# Reading an antibody interface on a pesticin immunity protein

The target, a pesticin immunity protein from Sphingosinithalassobacter, possibly one domain of it: MIAALLMLALPQDALLEETPLFDPAEVAQRLDVTSFPNSITPRREPEKSSFADYGFTQVTREGDAVALQPENGRWVFRIRLLGATGDTLRICVLDRALDGGTYFTVAPIEIAEDDDGIFRATGREITSQECR

The starting binder, an antibody Fv: VH: QVQLQQSDAELVKPGASVKISCKASGYRRISHKFHWVKQKPEQGLEWIGYIRPESGTTKYNEKFKGKATLTADKSSSTAYMQLNSLTSEDSAVYFCKMGRIVYWGQGTTLTVSS VL: DIVMTQSQKFMSTSLGNRVSVTCKASQNINLLLAWFQQKPGQSPKTLIYSANLRVSGVPDRFTGSGSGTDFTLTINNVQSEDLAEYFCQQNGDVHLTFGGGTKLEIK

Co-folded model of the target and the binder:
């Protein structure tokens, strides 16, 4: 069986869907949210790193993104995979107030997984037309 | 596209050791865990453990500590599983899988027979 | 360990029907659930990951649903080639665990 055989034709490298190496929900749940600028970073606390640690325990699917919200529903992060290159993964992070606040950012971030399975921003600036 | 090619079926005697390989191809630039899974007929699937070839970091299901030893050669993108002190209970199909969920090798059948 | 339970070991259906295979996790795994198909003598083939994301090339008659602890694989318009065993797998923990499998027979 060769969906992979169709990919071997590779005339459409940028358009071919590959069997994914990453589960977007796993990436989102194992992301160190203090490793890149966002609405949580100014209020970081010792020993807290994941979305769940900061109360974003409601995890749902929204299209091709994973949405993370607190129980009160007043905020949302959306994480979408953009692609992988070498040892790094690019994600699109939407970070938005939902209760009448005006905070809203969307930015592409490069991340890498450590030996313990935690994803952290590499610090390298990237751009993406698919993440605006 | 990633493909996982495992070594051929093995027929071995009780008490022996065997080393099964799993080579990734199409693996261009991603350091990932190689998981090993045991399947016996009618008994389902059991996770044995994983190895990260880049660091050599391993994790084992406690049930398989002492039975299985995981190694890797990151330069050839090959993971290895050695099974020691073989008994008939070790007769099974062994799969490698790369990543967390998606890529499975074709399986390596191990038959331990006196 | 997170225990994955598929309560039905066998299911029988006819071509064209809809069938649902269920899987329960012993604790909340959010969306971290995969489904795979295994035909006799073959290696597993992953159909669904992240609870409801279909792997490229998998027919759209296969759908995944659920979150948390209760998950369902639905096969619409069952075809003869769907004769297989179906397993769920969780990846919410480092120690991967699998459901016991559901064998689907096509009459």
């Amino acid at each position: 069986m060769i969906a992979a055989l169709l990919m071997l034709a590779l005339p459409q490298d940028a358009l071919l869907e590959e069997t994914p190496l990453f589960d977007p929900a796993e990436v989102a749940q194992r992301l160190d949210v203090t490793s890149f600028p966002n609405s949580i970073t100014p209020r970081r606390e010792p020993e807290k790193s994941s979305f769940a640690d900061y109360g974003f325990t409601q995890v749902t699917r929204e299209g091709d993104a994973v949405a993370l919200q607190p129980e009160n529903g007043r905020w949302v992060f959306r994480i979408r995979l953009l692609g992988a290159t070498g040892d790094t993964l690019r994600i699109c992070v939407l970070d938005r107030a939902l209760d009448g606040g005006t905070y809203f950012t969307v930015a592409p971030i490069e991340i890498a997984e450590d030996d313990d399975g935690i994803f952290r921003a590499t610090g390298r600036e990237i751009t993406s037309q698919e993440c605006r | 596209q990633v493909q996982l090619q495992q070594s051929d079926a093995e027929l071995v005697k009780p008490g022996a050791s065997v080393k099964i390989s799993c080579k990734a191809s199409g693996y261009r630039r991603i350091s990932h865990k190689f998981h090993w899974v045991k399947q016996k007929p009618e008994q389902g699937l059991e996770w044995i453990g994983y190895i990260r070839p880049e660091s050599g970091t391993t994790k084992y299901n406690e049930k398989f500590k002492g039975k299985a030893t995981l190694t890797a050669d990151k330069s050839s993108s090959t993971a290895y599983m050695q099974l020691n002190s073989l008994t008939s209970e070790d007769s099974a199909v062994y799969f490698c899988k790369m990543g967390r969920i998606v890529y499975w090798g074709q399986g390596t059948t191990l038959t331990v027979s006196s | 360990d997170i225990v994955m339970t598929q309560s039905q070991k066998f299911m029988s259906t006819s071509l064209g029907n809809r069938v649902s295979v269920t899987c329960k996790a012993s604790q909340n795994i959010n969306l971290l659930l995969a489904w795979f198909q295994q035909k006799p003598g073959q290696s597993p083939k992953t159909l669904i990951y992240s609870a409801n994301l279909r792997v490229s090339g998998v027919p759209d008659r296969f759908t995944g649903s659920g979150s948390g602890t209760d998950f369902t694989l639905t096969i619409n318009n069952v075809q003869s080639e769907d004769l297989a065993e179906y397993f769920c797998q969780q990846n919410g923990d480092v120690h991967l665990t699998f459901g016991g499998g559901t064998k689907l027979e096509i009459k």

The site takes in an acidic loop around E18 and D23, a helix carrying A25, E26, Q29 and R30, a strand from T57 to R61, and an acidic stretch from E113 to D116. Target residues have no prefix, while H: and L: mark the binder's heavy and light chains, each numbered sequentially.

Every structure and binding effect here is computed, and none is measured. Each variant is built on, and compared with, the best design so far, called the template.

## Contacts around the rim

H:S55V + L:N30K replaces a CDR-H2 serine that hydrogen-bonds to D115 and a CDR-L1 asparagine lying against Q29 and V59. This variant is predicted to lose a great deal of affinity, and the template stands. The valine only grazes D115, the lysine keeps V59 alone, and the salt bridge from H:R52 to E113 disappears. Valine has no hydroxyl to offer a carboxylate, a plausible cost, though either swap could be responsible.

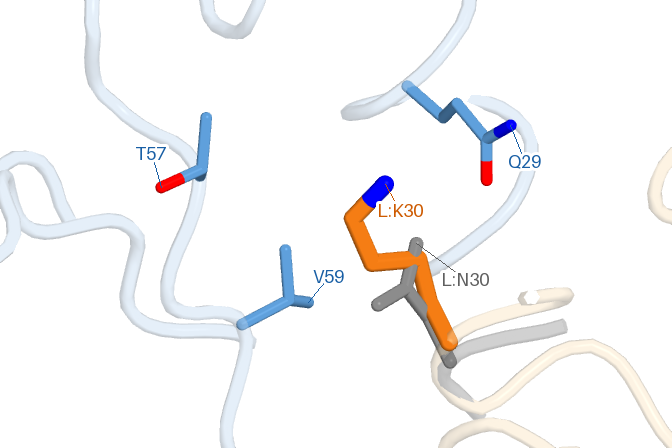
L:N30K beside Q29, T57 and V59, with the old side chain gray, the new one orange and target residues blue. Throughout, dashed lines are the polar contacts of just the one model drawn; a bond that most other predictions lack is treated as absent in the text.

H:R29L + L:S56R changes a CDR-H1 arginine that brushes G86 and D87 and a CDR-L2 serine with no stable contact. With these swaps, the binder is expected to bind about as tightly, so neither is kept. L:R56 forms a salt bridge with E17, while H:L29 makes no lasting contact and H:I30 lets go of L21 and F22. The bridge may be too exposed to add much, or the losses may cancel it.

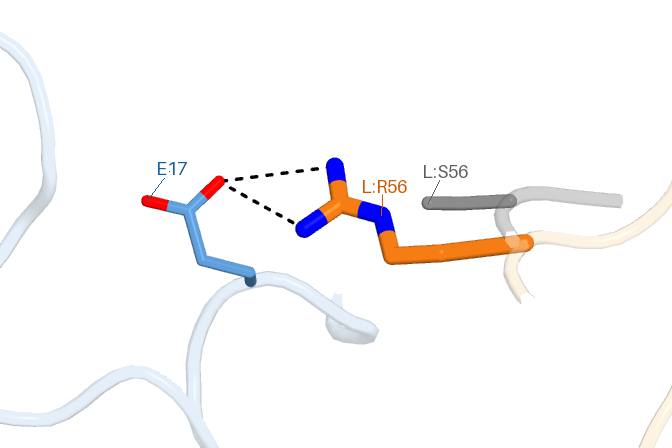
L:S56R shown with E17.

## CDR-L2 and CDR-H2

H:S31D + L:S50R alters a CDR-H1 serine that grazes D87 and a CDR-L2 serine that hydrogen-bonds to D23 and R61, the latter also through a backbone bond. The predicted effect is a severe impairment, and the pair is dropped. No reliable pose emerges, so the new contacts are unknown. Aspartate near D87 and a bulky arginine near R61 could each bring like charges together.

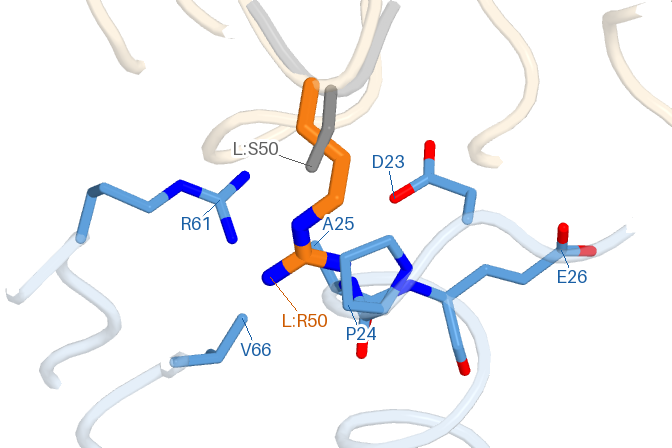
L:S50R laid onto the template's pose, among D23, P24, A25, E26, R61 and V66.

H:R52K + L:S50I changes the same light-chain serine, along with a CDR-H2 arginine that pairs with E113 and rests on D115. The combination is expected to lower affinity and is set aside. The binder shifts, the lysine scarcely reaches E113, and the isoleucine lies against E26. H:S55 and H:T57 both lose their hydrogen bonds to D115. The likely trouble is that two polar networks are disturbed at once.

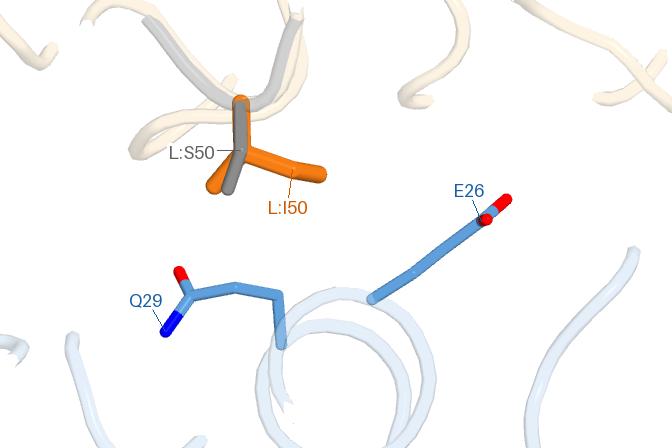
L:S50I near E26 and Q29, with the old binder laid onto the new pose.

L:S50P changes only the serine bonded to D23 and R61. The variant is predicted to lose affinity heavily, with no dependable pose, and is discarded. Proline lacks both a hydroxyl and a backbone NH, and it restricts the loop's shape. Any of these could matter, but here the loss belongs to one position.

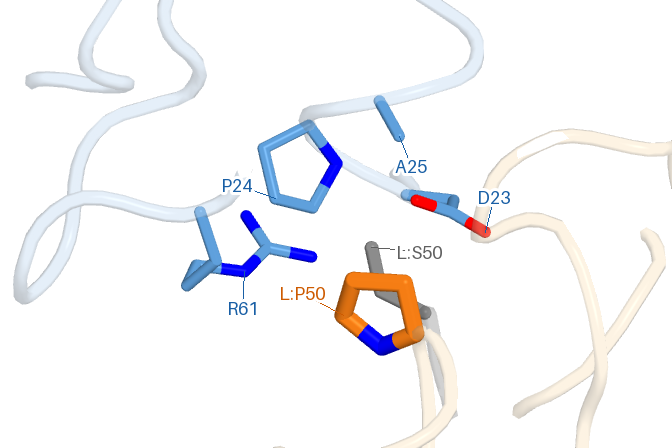
L:S50P laid onto the template's pose, beside D23, P24, A25 and R61.

H:Y50L replaces a CDR-H2 tyrosine in slight contact with D115. With this swap, the binder is expected to bind more tightly, and the variant becomes the template. The leucine has no persistent target contact, H:I30 leaves F22, and H:R100 approaches the like-charged R30. These contacts do not explain the gain, though a smaller side chain might let neighboring loops settle better.

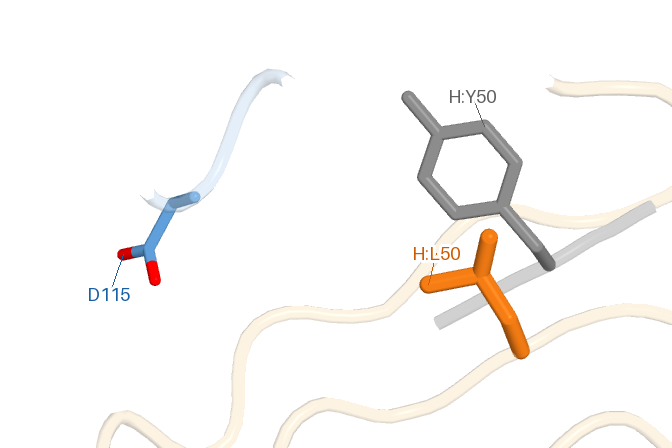
H:Y50L shown with D115.

L:Y49F + L:L53F changes a framework tyrosine, which lies on P20 and P24 in the starting design, and a CDR-L2 leucine touching P24 and R61. The prediction is a probable impairment, so the template stays. In a shifted pose, L:F49 meets D23, L:F53 retains only R61, and L:S50 loses its backbone hydrogen bond to R61. The missing hydroxyl or the bulkier ring may unseat this loop.

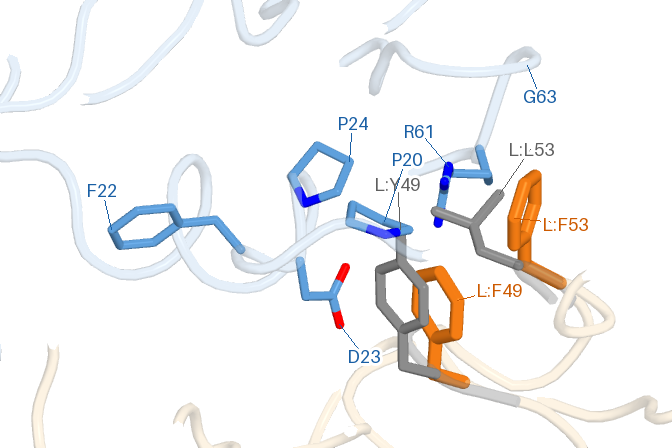
L:Y49F + L:L53F among P20, F22, D23, P24, R61 and G63.

H:S55V + L:S50I replaces both the serine bonded to D115 and the one bonded to D23 and R61. Together they are expected to lower affinity sharply, and neither is carried forward. The binder moves, leaving the valine just brushing D87 and the isoleucine against A25, E26 and Q29, while H:R52 loses E113 and D115. Nonpolar packing seems a poor substitute for hydrogen bonds to charged partners.

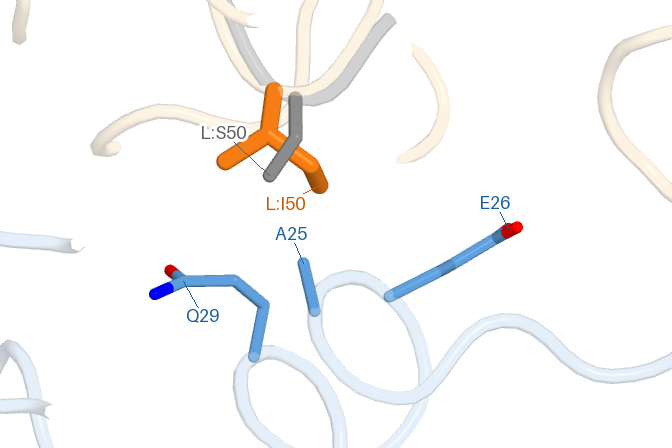
L:S50I near A25, E26 and Q29, with the old binder laid onto the new pose.

## CDR-L1 and the CDR3 loops

L:L31R + L:V94P changes a CDR-L1 leucine nestled against A25, T60 and R61 and a CDR-L3 valine that skims R30. This variant is predicted to lose much of its affinity and is dropped. It yields no trustworthy pose. Arginine would put positive charge beside R61 and proline could distort CDR-L3, but their effects cannot be separated.

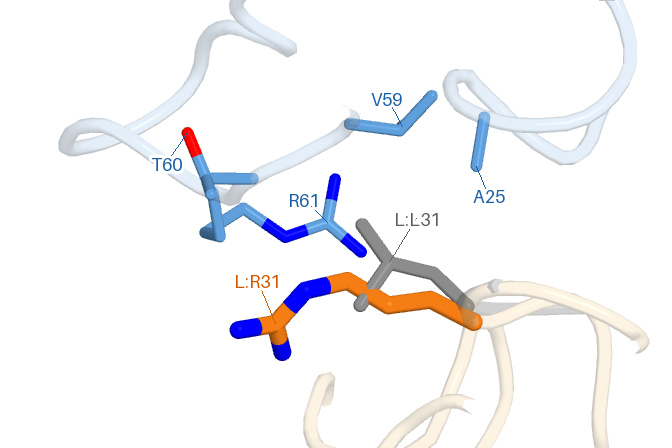
L:L31R laid onto the template's pose, beside A25, V59, T60 and R61.

L:V94L + L:L96Y changes that same valine near R30 and a CDR-L3 leucine with no regular target contact. With both, the binder is expected to bind more tightly, and they enter the template. The pose shifts, L:L94 now rests on R30, and H:R100 gains F22, although H:H32 and H:Y103 lose their packing on F22 and L21. Leucine's longer reach probably suits the hydrocarbon stem of R30. L:Y96 stays off the target but may help by shaping the loops.

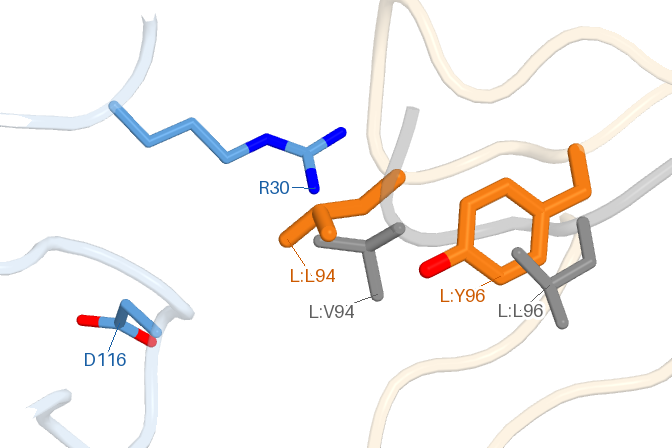
L:V94L + L:L96Y shown with R30 and D116.

H:I101P + L:D93N replaces a CDR-H3 isoleucine, by now only grazing E18 and P20, and a CDR-L3 aspartate lightly touching R30. The computed result is a probable impairment, and the template is retained. The proline lies against L21, and the asparagine still only brushes R30. A stiffer CDR-H3 or weaker attraction to R30 could be the cause.

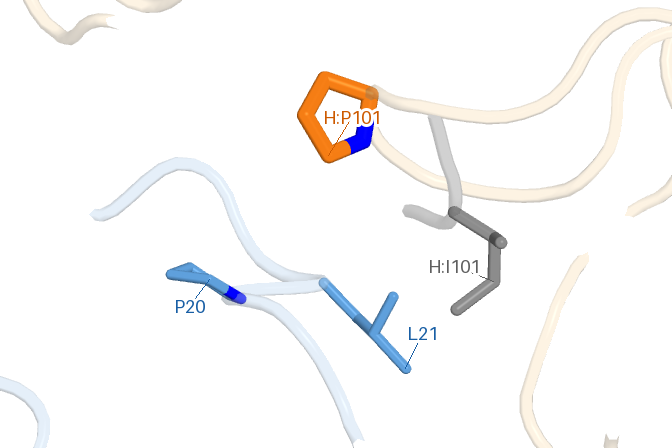
H:I101P near P20 and L21, with the old binder laid onto the new pose.

H:I101P alone changes just the isoleucine near E18 and P20. This swap is expected to lower affinity and is also left out. The proline holds no consistent contact here, and it could account for the previous loss without L:D93N. Since the isoleucine contributes little contact, the cost may lie in the loop's conformation.

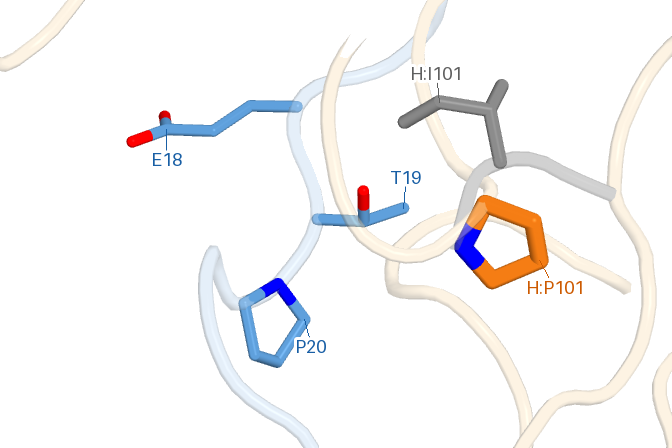
H:I101P beside E18, T19 and P20.

## The E113 patch and the helix–strand face

H:K33F + L:N30G replaces a CDR-H1 lysine salt-bridged to E113 and the CDR-L1 asparagine against Q29 and V59. The variant is predicted to gain affinity and becomes the template. The phenylalanine spreads across E113, D115 and G117, and H:R52 gains a hydrogen bond to the E113 backbone. The glycine makes little contact itself, but L:N28 now bonds to the T57 backbone, and the L:I29 backbone to Q29. The ring may cover its patch better while glycine lets CDR-L1 draw closer, though neither swap is tested alone.

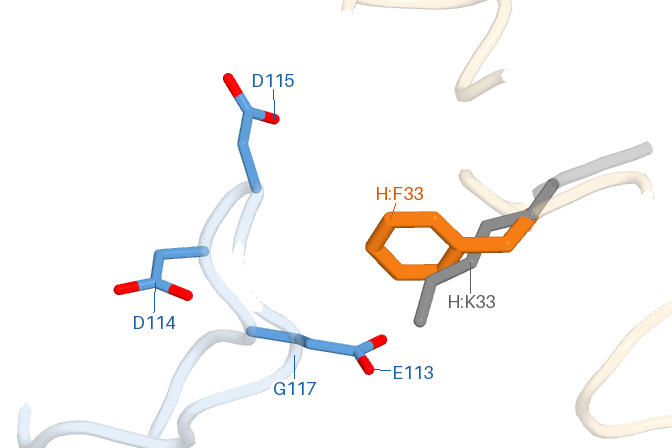
H:K33F beside E113, D114, D115 and G117.

L:N52D changes a CDR-L2 asparagine that hydrogen-bonds to R61. With it, the binder is expected to bind about as tightly, so the template keeps asparagine. The hydrogen bond becomes a salt bridge. The extra attraction may be offset by the cost of stripping water from a charged group.

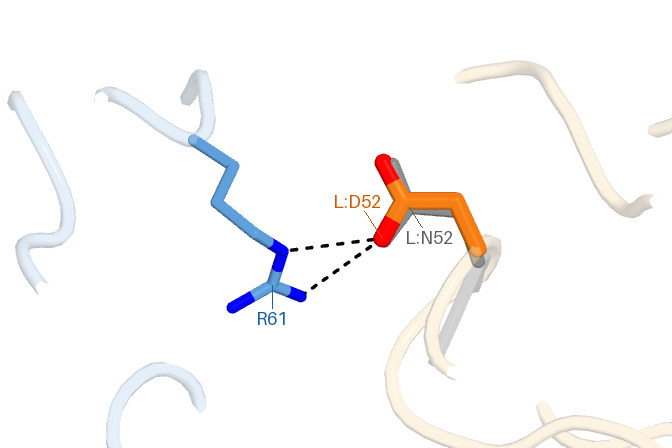
L:N52D shown with R61.

L:L32E + L:Y49W alters a CDR-L1 leucine lying on A25, E26 and Q29 and the framework tyrosine, which now just skims D23. The prediction is a major impairment, with no credible pose, and the pair is dropped. Glutamate would face the like-charged E26, and tryptophan may be too large for the space. Either could disrupt the fit.

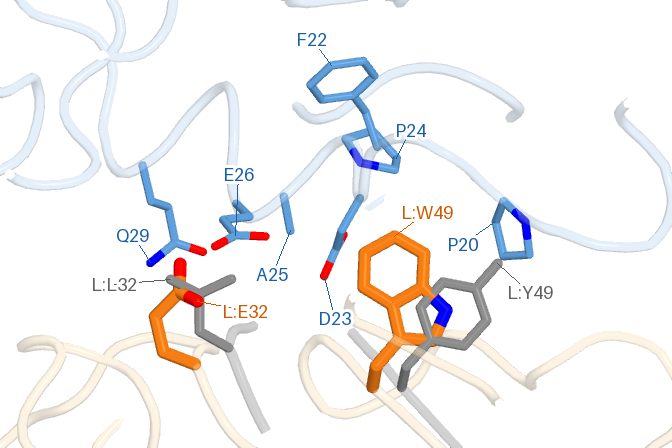
L:L32E + L:Y49W laid onto the template's pose, among P20, F22, D23, P24, A25, E26 and Q29.

## The assembled interface

The best design carries H:K33F + H:Y50L + L:N30G + L:V94L + L:L96Y. It is predicted to bind far better than the start, with a confidently modelled interface.

Its sequence: VH: QVQLQQSDAELVKPGASVKISCKASGYRRISHFFHWVKQKPEQGLEWIGLIRPESGTTKYNEKFKGKATLTADKSSSTAYMQLNSLTSEDSAVYFCKMGRIVYWGQGTTLTVSS VL: DIVMTQSQKFMSTSLGNRVSVTCKASQNIGLLLAWFQQKPGQSPKTLIYSANLRVSGVPDRFTGSGSGTDFTLTINNVQSEDLAEYFCQQNGDLHYTFGGGTKLEIK

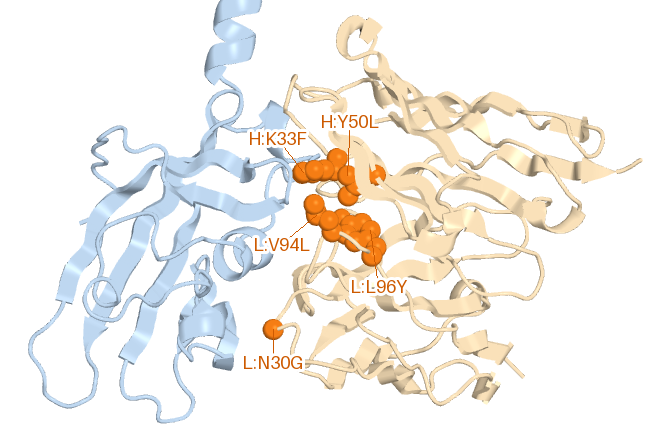
The whole final complex, with the target pale blue, the binder pale orange and side chains that differ from the start as orange spheres.

## What this target wants

On the light chain, the predictions favor a small polar residue at L:50, where serine bonds to D23 and R61. They favor leucines at L:31 and L:32 against the helix and strand, and asparagine or aspartate at L:52 facing R61. Glycine at L:30 and leucine at L:94, against R30, belong to favorable pairs, the latter with tyrosine at L:96.

On the heavy chain, they favor meeting E113 through D116 with the arginines H:R52 and H:R100, the lysine H:K59 and the hydroxyls of H:S55 and H:T57, although several of these are never varied. An aromatic ring at H:33 fits this acidic patch as part of a favorable pair. Leucine in place of tyrosine at H:50 is the only predicted gain traced to a single swap.

The clearest things to avoid are prolines at L:50 and H:101. Evidence from paired swaps also argues against larger side chains at L:50, valine at H:55, arginine at L:31, glutamate at L:32 and reworking the rings around L:49 and L:53. Neither new salt bridge, to E17 or R61, comes with a predicted gain, so even on this highly charged surface the predictions favor close fit and preserved hydrogen bonds over added charge.